The target was a bacterial HPr domain-containing protein, with this sequence: MITKNITVDPASVADASTTAMLVQIASQFDSSIHVKYGERQFNAKSIMGMMTLGITPGAEIAVTADGSDEQGAIDRISDFLSAK

The starting binder was an antibody Fv, made of a VH and a VL chain: VH: QVQLVQSGAEVKKPGSSVKVSCKASGGSLSDSDISWVRQAPGQGLEWMGWIEPDFGNKNYAQKFQGRVIITADESSNTAYMELNSLKSEDTAVYYCAKIGWLDISPSDPTLTSFMAIWGQGTMVTVSS VL: DIVLTQTPLSLPVSLGDQASISCRSSQSLDQGLFKNALHWYLQKPGQSPKLLIYKASNRFSGVPDRFSGSGSGTDFTLKISRVEAEDLGVYFCSQDALGYPITFGAGTKLELK

In silico complex, binder last:
Amino acid sequence: MITKNITVDPASVADASTTAMLVQIASQFDSSIHVKYGERQFNAKSIMGMMTLGITPGAEIAVTADGSDEQGAIDRISDFLSAK
Amino acid sequence: QVQLVQSGAEVKKPGSSVKVSCKASGGSLSDSDISWVRQAPGQGLEWMGWIEPDFGNKNYAQKFQGRVIITADESSNTAYMELNSLKSEDTAVYYCAKIGWLDISPSDPTLTSFMAIWGQGTMVTVSS
Amino acid sequence: DIVLTQTPLSLPVSLGDQASISCRSSQSLDQGLFKNALHWYLQKPGQSPKLLIYKASNRFSGVPDRFSGSGSGTDFTLKISRVEAEDLGVYFCSQDALGYPITFGAGTKLELK
């Protein structure tokens, strides 16, 4: 189980399209993936759950991956959210 | 593989409430989002809302906001839909459905929330 | 809310006929987040709806190839090349282009003449 705190790139566009892409990326992995934003937690593979998240540029989120491919999941999600 | 089994038919009086259960078998309730859809007799389908079972994140259709409560209990692998202040026009078959996942391509990442697996439906009759 | 208008509402056929059902959307369903977010369901008498076609043209697992979907933007079509008895029932189009709310067409009843 790996948890990484990620600051969403303030120069990137964090909108509904960004949220959909994050769900798509998370869904490629077998690991359980959760996102924490403030007091709320989300299953990163949930389309409708993640649509309520409201990620904005500069948001601080904690991503947790737990499973056989957890390191790959964290790396991929971190790269995406950091505009790389 | 995953099947959704709903609670039995109910007859209710106007002004009362109903709570319909939706139990997943052959898989986990939390594998995907759960939607609730109703169908009045001889009518079309009407989306009521959805829930993400892991953390209870939810959203309701505007028409039902304030009257519907959608919940999930992971320990019993069961989702619930409660509809309050029942009226005769709430007479319908109520379905739960799991959202399917699409083939995901990194070069064209698109999603959709089509309903791949449906429960058998629960008839709720509201009559005075 | 995005309105889906199905035509016809009733489609009488003989077995072996071709059938064509239209679904028209009040807004484009090819908007960035959920492209081609139009799906087709069949509800047979006494049964729950079952998914036939997702994202306008993709057959769901186990759906016979006599079913085909087409269209983009606002105009979508479901075709059945040769209607069989098991195809009778009500066909619904559905959209999730904005994520939510999900909306449905009013349905098209495919029935024997």
């Amino acid at each position: 189980m790996i948890t990484k705190n990620i600051t969403v790139d303030p120069a990137s566009v964090a909108d509904a399209s960004t949220t959909a892409m994050l769900v798509q990326i998370a869904s490629q992995f077998d690991s359980s993936i959760h996102v924490k934003y403030g007091e709320r937690q989300f299953n990163a593979k949930s389309i409708m759950g993640m649509m309520t998240l409201g990620i904005t540029p500069g948001a601080e989120i904690a991503v947790t991956a737990d499973g056989s491919d957890e390191q790959g999941a964290i790396d991929r999600i971190s790269d995406f959210l950091s505009a790389k | 593989q995953v099947q959704l089994v709903q609670s039995g038919a109910e007859v209710k009086k106007p002004g009362s409430s109903v709570k319909v259960s939706c139990k997943a078998s052959g898989g986990s309730l939390s594998d995907s989002d759960i939607s609730w859809v109703r169908q009045a007799p001889g009518q079309g389908l009407e989306w009521m809302g959805w829930i993400e079972p892991d953390f209870g994140n939810k959203n309701y259709a505007q028409k039902f906001q304030g009257r519907v409560i959608i919940t999930a209990d992971e320990s019993s692998n069961t989702a619930y839909m409660e509809l309050n202040s029942l009226k005769s026009e709430d007479t319908a078959v109520y379905y739960c459905a799991k959202i399917g996942w699409l083939d995901i391509s990194p070069s064209d990442p698109t999603l959709t929330s089509f309903m791949a697996i449906w429960g058998q439906g629960t008839m709720v009759t509201v009559s005075s | 809310d995005i309105v889906l208008t199905q035509t016809p509402l009733s489609l009488p056929v003989s077995l072996g006929d071709q059938a064509s059902i239209s679904c028209r959307s009040s807004q484009s369903l090819d908007q960035g987040l959920f492209k081609n977010a139009l799906h087709w369901y069949l509800q047979k008498p006494g049964q729950s709806p079952k998914l036939l076609i997702y994202k306008a043209s993709n057959r769901f697992s186990g759906v016979p190839d006599r079913f085909s979907g087409s269209g983009s933007g606002t105009d979508f079509t479901l075709k059945i090349s040769r209607v069989e008895a098991e195809d009778l029932g009500v066909y619904f189009c559905s959209q999730d282009a904005l994520g939510y709310p999900i909306t449905f067409g009013a349905g098209t009843k495919l029935e024997l003449k």

The site combined a helical face of the target, including Ala20, Gln24, Ile47, Met48 and Met51, with strand residues His34 and Gln41 to Asn43 and the loop at Ser46. CDR-H3 and the VL loops lay against the helices, CDR-H2 met the strands, and CDR-H1 reached the loop. I number each chain sequentially, without an antibody scheme, and label binder residues VH or VL; unlabelled residues are the target's. Every structure and every effect on binding here was computed, not measured.

We began in CDR-H3 with VH L111I, and the predicted complex was no different. VH Leu111 had rested against Ala20, Val23, Gln24 and Ile47. Isoleucine kept all but Ala20, while VH Ile99 picked up Met48. This largely nonpolar patch apparently accepted either isomer, and the starting design remained the running best.

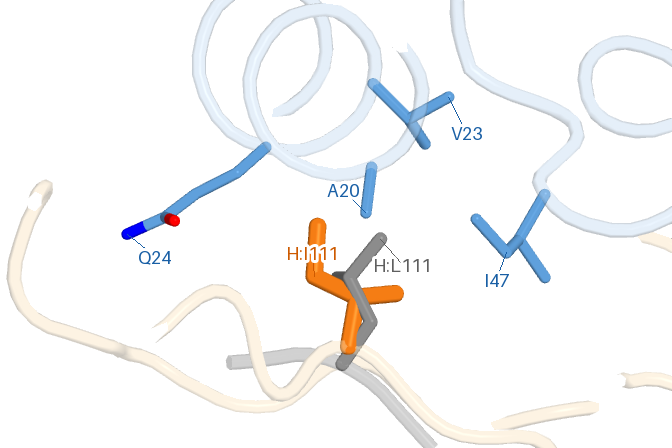
VH L111I beside the target's Ala20, Val23, Gln24 and Ile47, with the old side chain gray, the new one orange and target residues blue. Throughout, dashed lines are the polar contacts of just the one model drawn; the text follows the consensus of the predictions, so the two can differ.

In the model, VH S30M appeared to leave the binder no better or worse at binding. The CDR-H1 serine had only grazed Asn43. The methionine hydrogen-bonded to it, but through its backbone, so the longer side chain had no evident job.

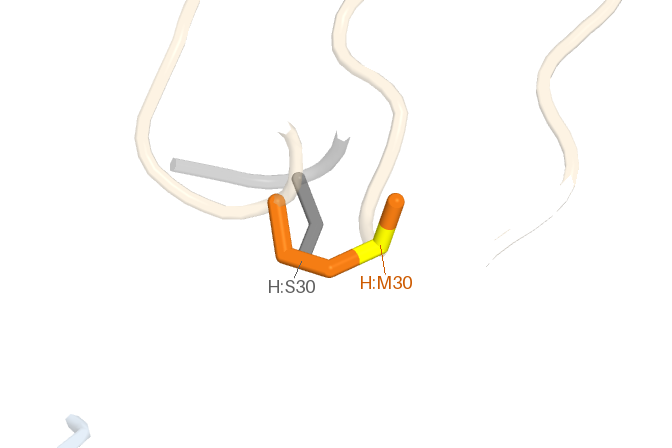
VH S30M, with no target residue near enough to draw.

VH L111Q left the computed stability about unchanged. Glutamine kept Ala20 and Gln24 but let go of Val23 and Ile47, and the backbone bond from VH Thr110 to Gln24 disappeared. Since even a polar residue was tolerated, the leucine's hydrophobic packing was probably not decisive.

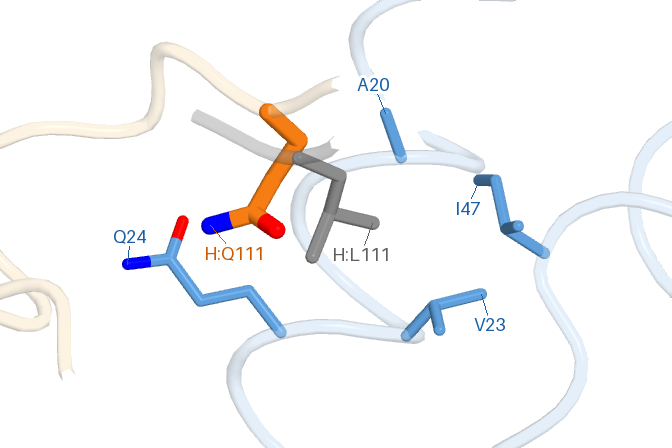
VH L111Q near Ala20, Val23, Gln24 and Ile47.

With VH D33F, the predicted complex was far weaker. This CDR-H1 aspartate had hydrogen-bonded to Ser46 and the backbone of Ile47 and Met48. A carboxylate suits the exposed backbone amides at the start of a helix, whereas a phenyl ring adds bulk and cannot replace those bonds. That may be why no reliable pose emerged.

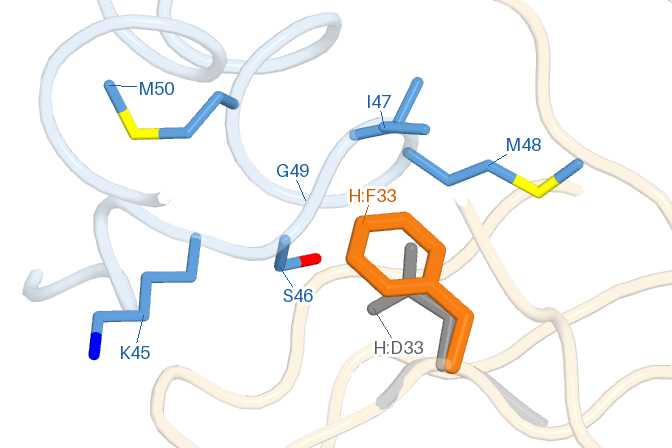
VH D33F, laid onto the earlier design's pose, beside target residues Lys45 to Met50.

The candidate VH S30F + VH L111T + VL F34H appeared worse at binding in the model. VH Phe30 made a backbone bond to Asn43, and VH Thr111 kept the leucine's partners except Val23. In CDR-L1, VL Phe34 had packed against Ile47, but histidine only brushed Ile47 and Met51. Thinner hydrophobic cover around Ile47 was a plausible cause, though the edits could not be separated.

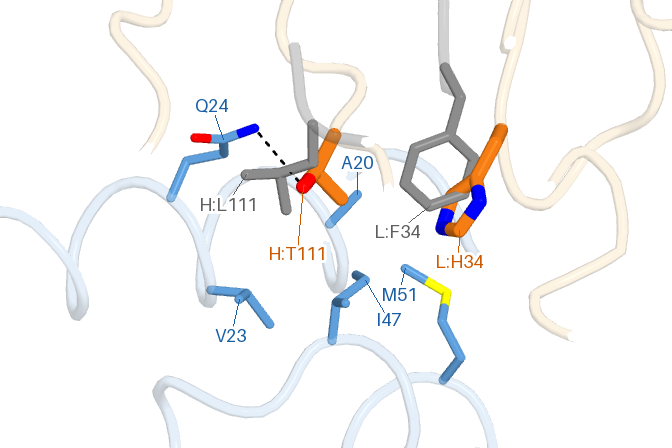
VH L111T + VL F34H near Ala20, Val23, Gln24, Ile47 and Met51.

VH E52G was predicted to destabilize the complex severely. The CDR-H2 glutamate had lain against Asn43 and Ser46, and without it the model found no trustworthy placement. Glycine probably left a gap at this polar patch and may also have loosened the loop.

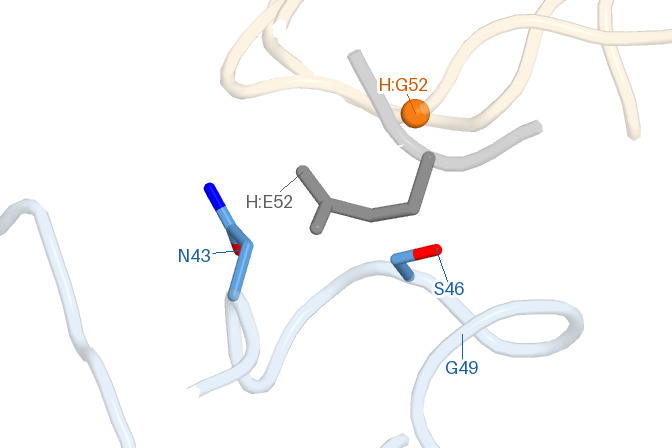
VH E52G near Asn43, Ser46 and Gly49.

When VL G99R was introduced in CDR-L3, the modelled complex was about as tight as before. Glycine had just reached Met48, and arginine found no lasting partner, perhaps because a charged group has little to gain beside methionine. VL Phe34 also lost Ile47, and VH Thr110 its bond to Gln24.

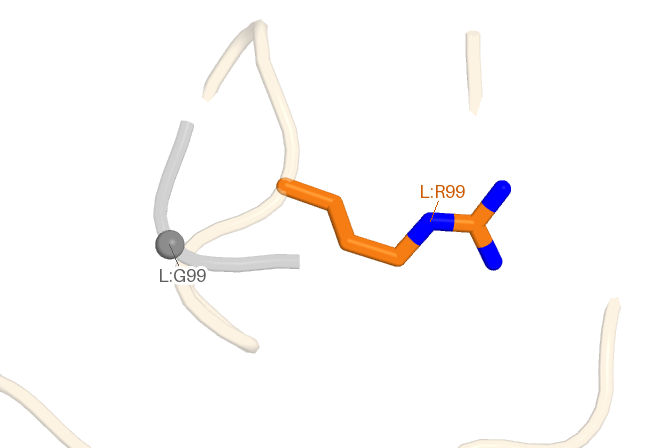
VL G99R, with the old binder laid onto the new pose and no target residue near enough to draw.

In the model, VH D33E + VH F55T + VL G99N made a poorer binder. VH Glu33 preserved the aspartate's hydrogen bonds and added packing on Met48, while VH Glu52 gained bonds to Ser46 and the Asn43 backbone. However, VH Phe55 in CDR-H2 had covered His34, Gln41 and Phe42, and threonine no longer reached His34. VL Asn99 found no stable contact, and CDR-H3 lost some hold on Val23 and Gln24. The extra hydrogen bonds apparently did not offset the losses.

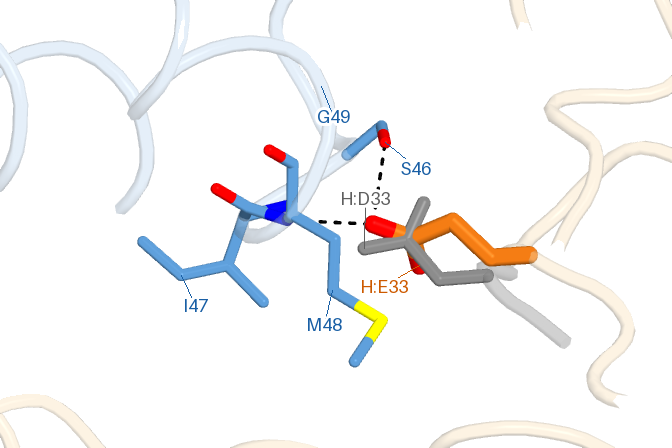
VH D33E beside Ser46, Ile47, Met48 and Gly49.

VH S35N had essentially no effect on predicted stability. Neither serine nor asparagine at this CDR-H1 position engaged the target consistently.

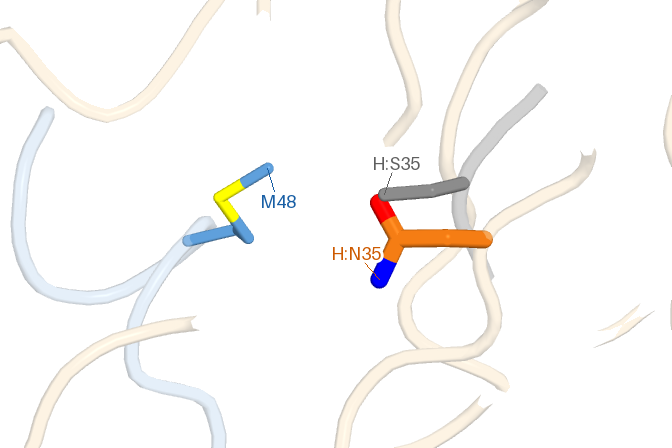
VH S35N near Met48.

With VH T112M in CDR-H3, the computed complex was again no different. Methionine merely skimmed Ile47, as threonine had, and VH Thr110 lost its bond to Gln24. The added length brought no new packing.

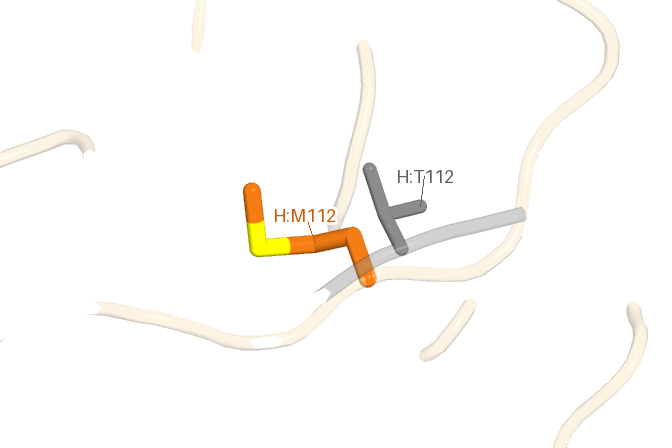
VH T112M, with no target residue near enough to draw.

VH D54P + VH F55S + VL G99Y appeared to leave the binder far worse at binding in the model, with no dependable pose. VH Asp54 had hydrogen-bonded to Asn43, next to the ring of VH Phe55. Losing both, with proline constraining the backbone, could have disrupted CDR-H2, although the bulky VL Tyr99 might also have contributed.

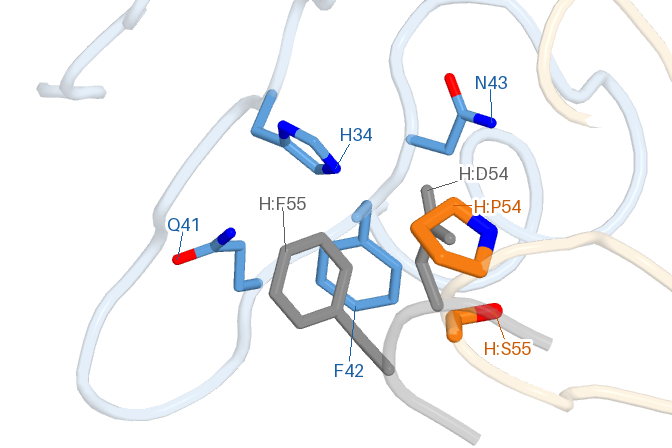
VH D54P + VH F55S near His34, Gln41, Phe42 and Asn43.

VH P106R + VL G99L + VL Y100E was predicted to stabilize the complex, and it became the running best. VL Leu99 packed against Met48 and Met51, where glycine had offered almost nothing. VL Glu100 traded the tyrosine's faint touch on Met51 for packing on Met48. In CDR-H3, VH Pro106 had grazed Gln28, and arginine had no consistent partner; VH Ile99 gained Met48 while VH Ile104 lost Gln24. Better cover of the methionines was the likeliest explanation, but no edit could claim the credit alone.

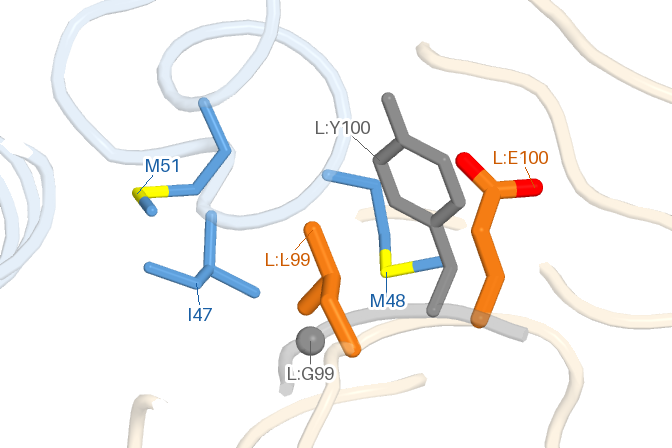
VL G99L + VL Y100E beside Ile47, Met48 and Met51.

When VH S113T was added, the predicted complex was tighter, and this candidate became the running best. The CDR-H3 serine had made no regular contact, and threonine only brushed Ile47. So little contact hardly explained the gain; the branched side chain may have steadied the loop.

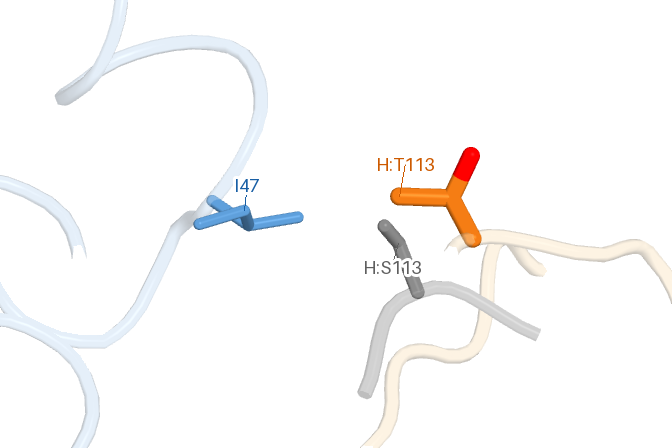
VH S113T near Ile47.

In the model, VH P53L + VH F55G + VL E100S appeared to worsen binding. VH position 53 stayed off the target with either residue. Glycine surrendered all of VH Phe55's packing on His34, Gln41, Phe42 and Asn43, and VL Ser100 lost what had become a light touch on Met48. VH Glu52 also lost a bond to Asn43. New contacts from VH Asp31 to Asn43 and Lys45, and from VH Trp50 to Thr52, did not compensate. The missing ring was my main suspect, though it never changed alone.

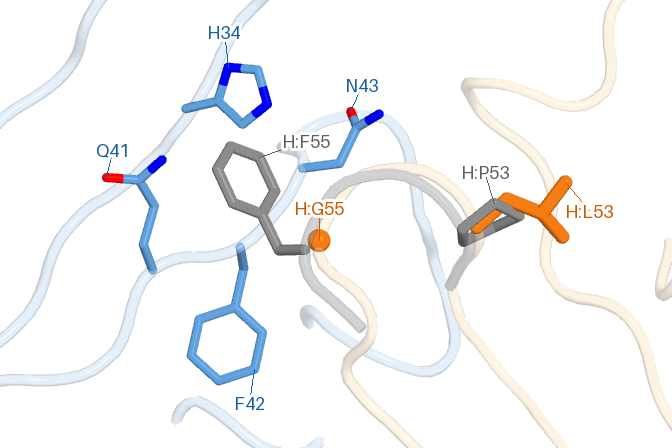
VH P53L + VH F55G near His34, Gln41, Phe42 and Asn43.

VH D103F stabilized the computed complex and was carried into the running best. This CDR-H3 aspartate had packed only on Gln24. Phenylalanine spread across Ser17, Ala20 and Met21, while its backbone hydrogen-bonded to Gln24. The small residues on that helix probably left room for a ring, and the alanine and methionine offered it nonpolar surface.

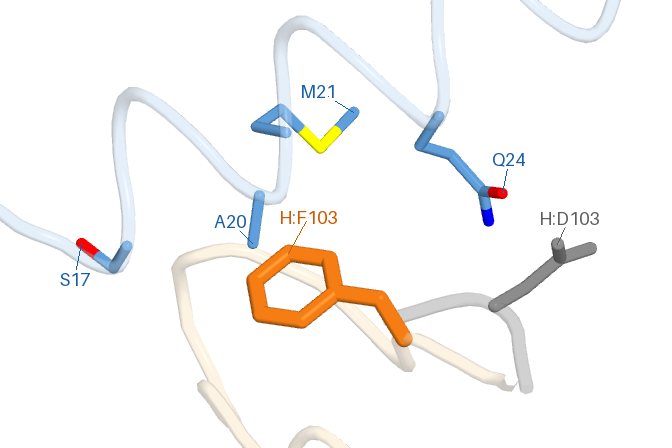
VH D103F beside Ser17, Ala20, Met21 and Gln24.

With VH D54F, the predicted complex was no different. The aspartate's bond to Asn43 gave way to ring packing on His34. VH Ser30 gained a backbone bond to Asn43, and VH Asn57 lost its packing on Phe42. The exchanges seemed to balance, and the aspartate stayed.

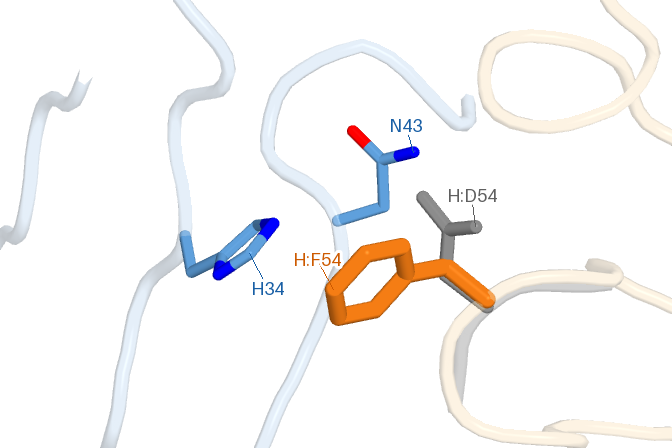
VH D54F near His34 and Asn43.

VH F103I appeared to leave modelled binding no better or worse. Isoleucine packed on Ala20 and Gln24, giving up the ring's reach to Ser17 and Met21 and the backbone bond. This suggested that hydrophobic character mattered more here than aromaticity. The running best kept phenylalanine.

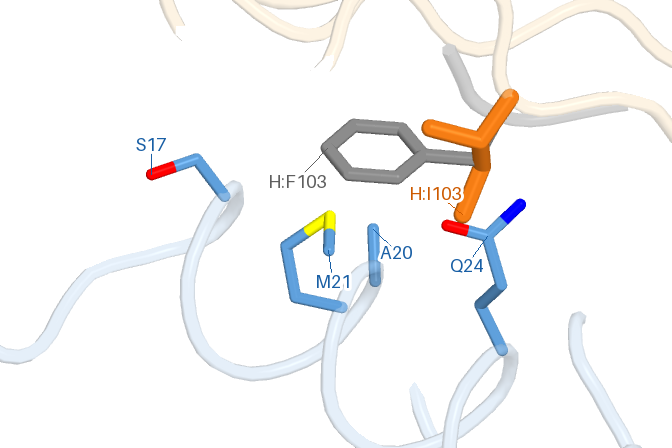
VH F103I beside Ser17, Ala20, Met21 and Gln24.

The best design overall carried VH D103F + VH P106R + VH S113T + VL G99L + VL Y100E. It was predicted to bind far better than the start, with a confidently modelled interface. In it, VH Arg106 lay against Met21 and Phe80, and VH Trp101 against Val23, Gln24, Ser27 and Ile47.

Its sequence was: VH: QVQLVQSGAEVKKPGSSVKVSCKASGGSLSDSDISWVRQAPGQGLEWMGWIEPDFGNKNYAQKFQGRVIITADESSNTAYMELNSLKSEDTAVYYCAKIGWLFISRSDPTLTTFMAIWGQGTMVTVSS VL: DIVLTQTPLSLPVSLGDQASISCRSSQSLDQGLFKNALHWYLQKPGQSPKLLIYKASNRFSGVPDRFSGSGSGTDFTLKISRVEAEDLGVYFCSQDALLEPITFGAGTKLELK

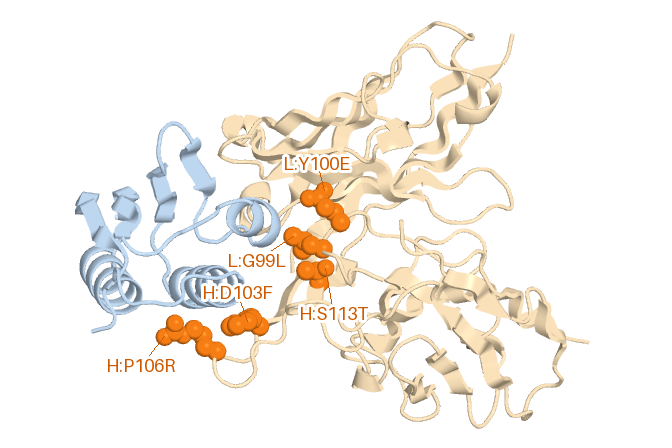
The whole final complex, with the target pale blue, the binder pale orange and side chains that differ from the start as orange spheres.

So what did this target want? On its polar side, the predictions favored an acid at VH 33, facing Ser46 and the backbone of Ile47 and Met48, and glutamate at VH 52 against Asn43 and Ser46. They also appeared to favor a ring at VH 55 over His34, Gln41 and Phe42, since every candidate that shrank it fared worse, albeit alongside other edits.

On the helices, the predictions favored hydrophobic cover: phenylalanine or isoleucine at VH 103 over Ala20, and probably leucine at VL 99 against Met48 and Met51, with VH Trp50, VH Ile99 and VH Trp101 completing the packing. Threonine was preferred to serine at VH 113, while VH 54 and VH 111 tolerated quite different side chains. The changes to avoid were a bulky ring at VH 33 and stripping side chains from CDR-H2, and larger residues that found no new target surface brought no predicted gain on their own.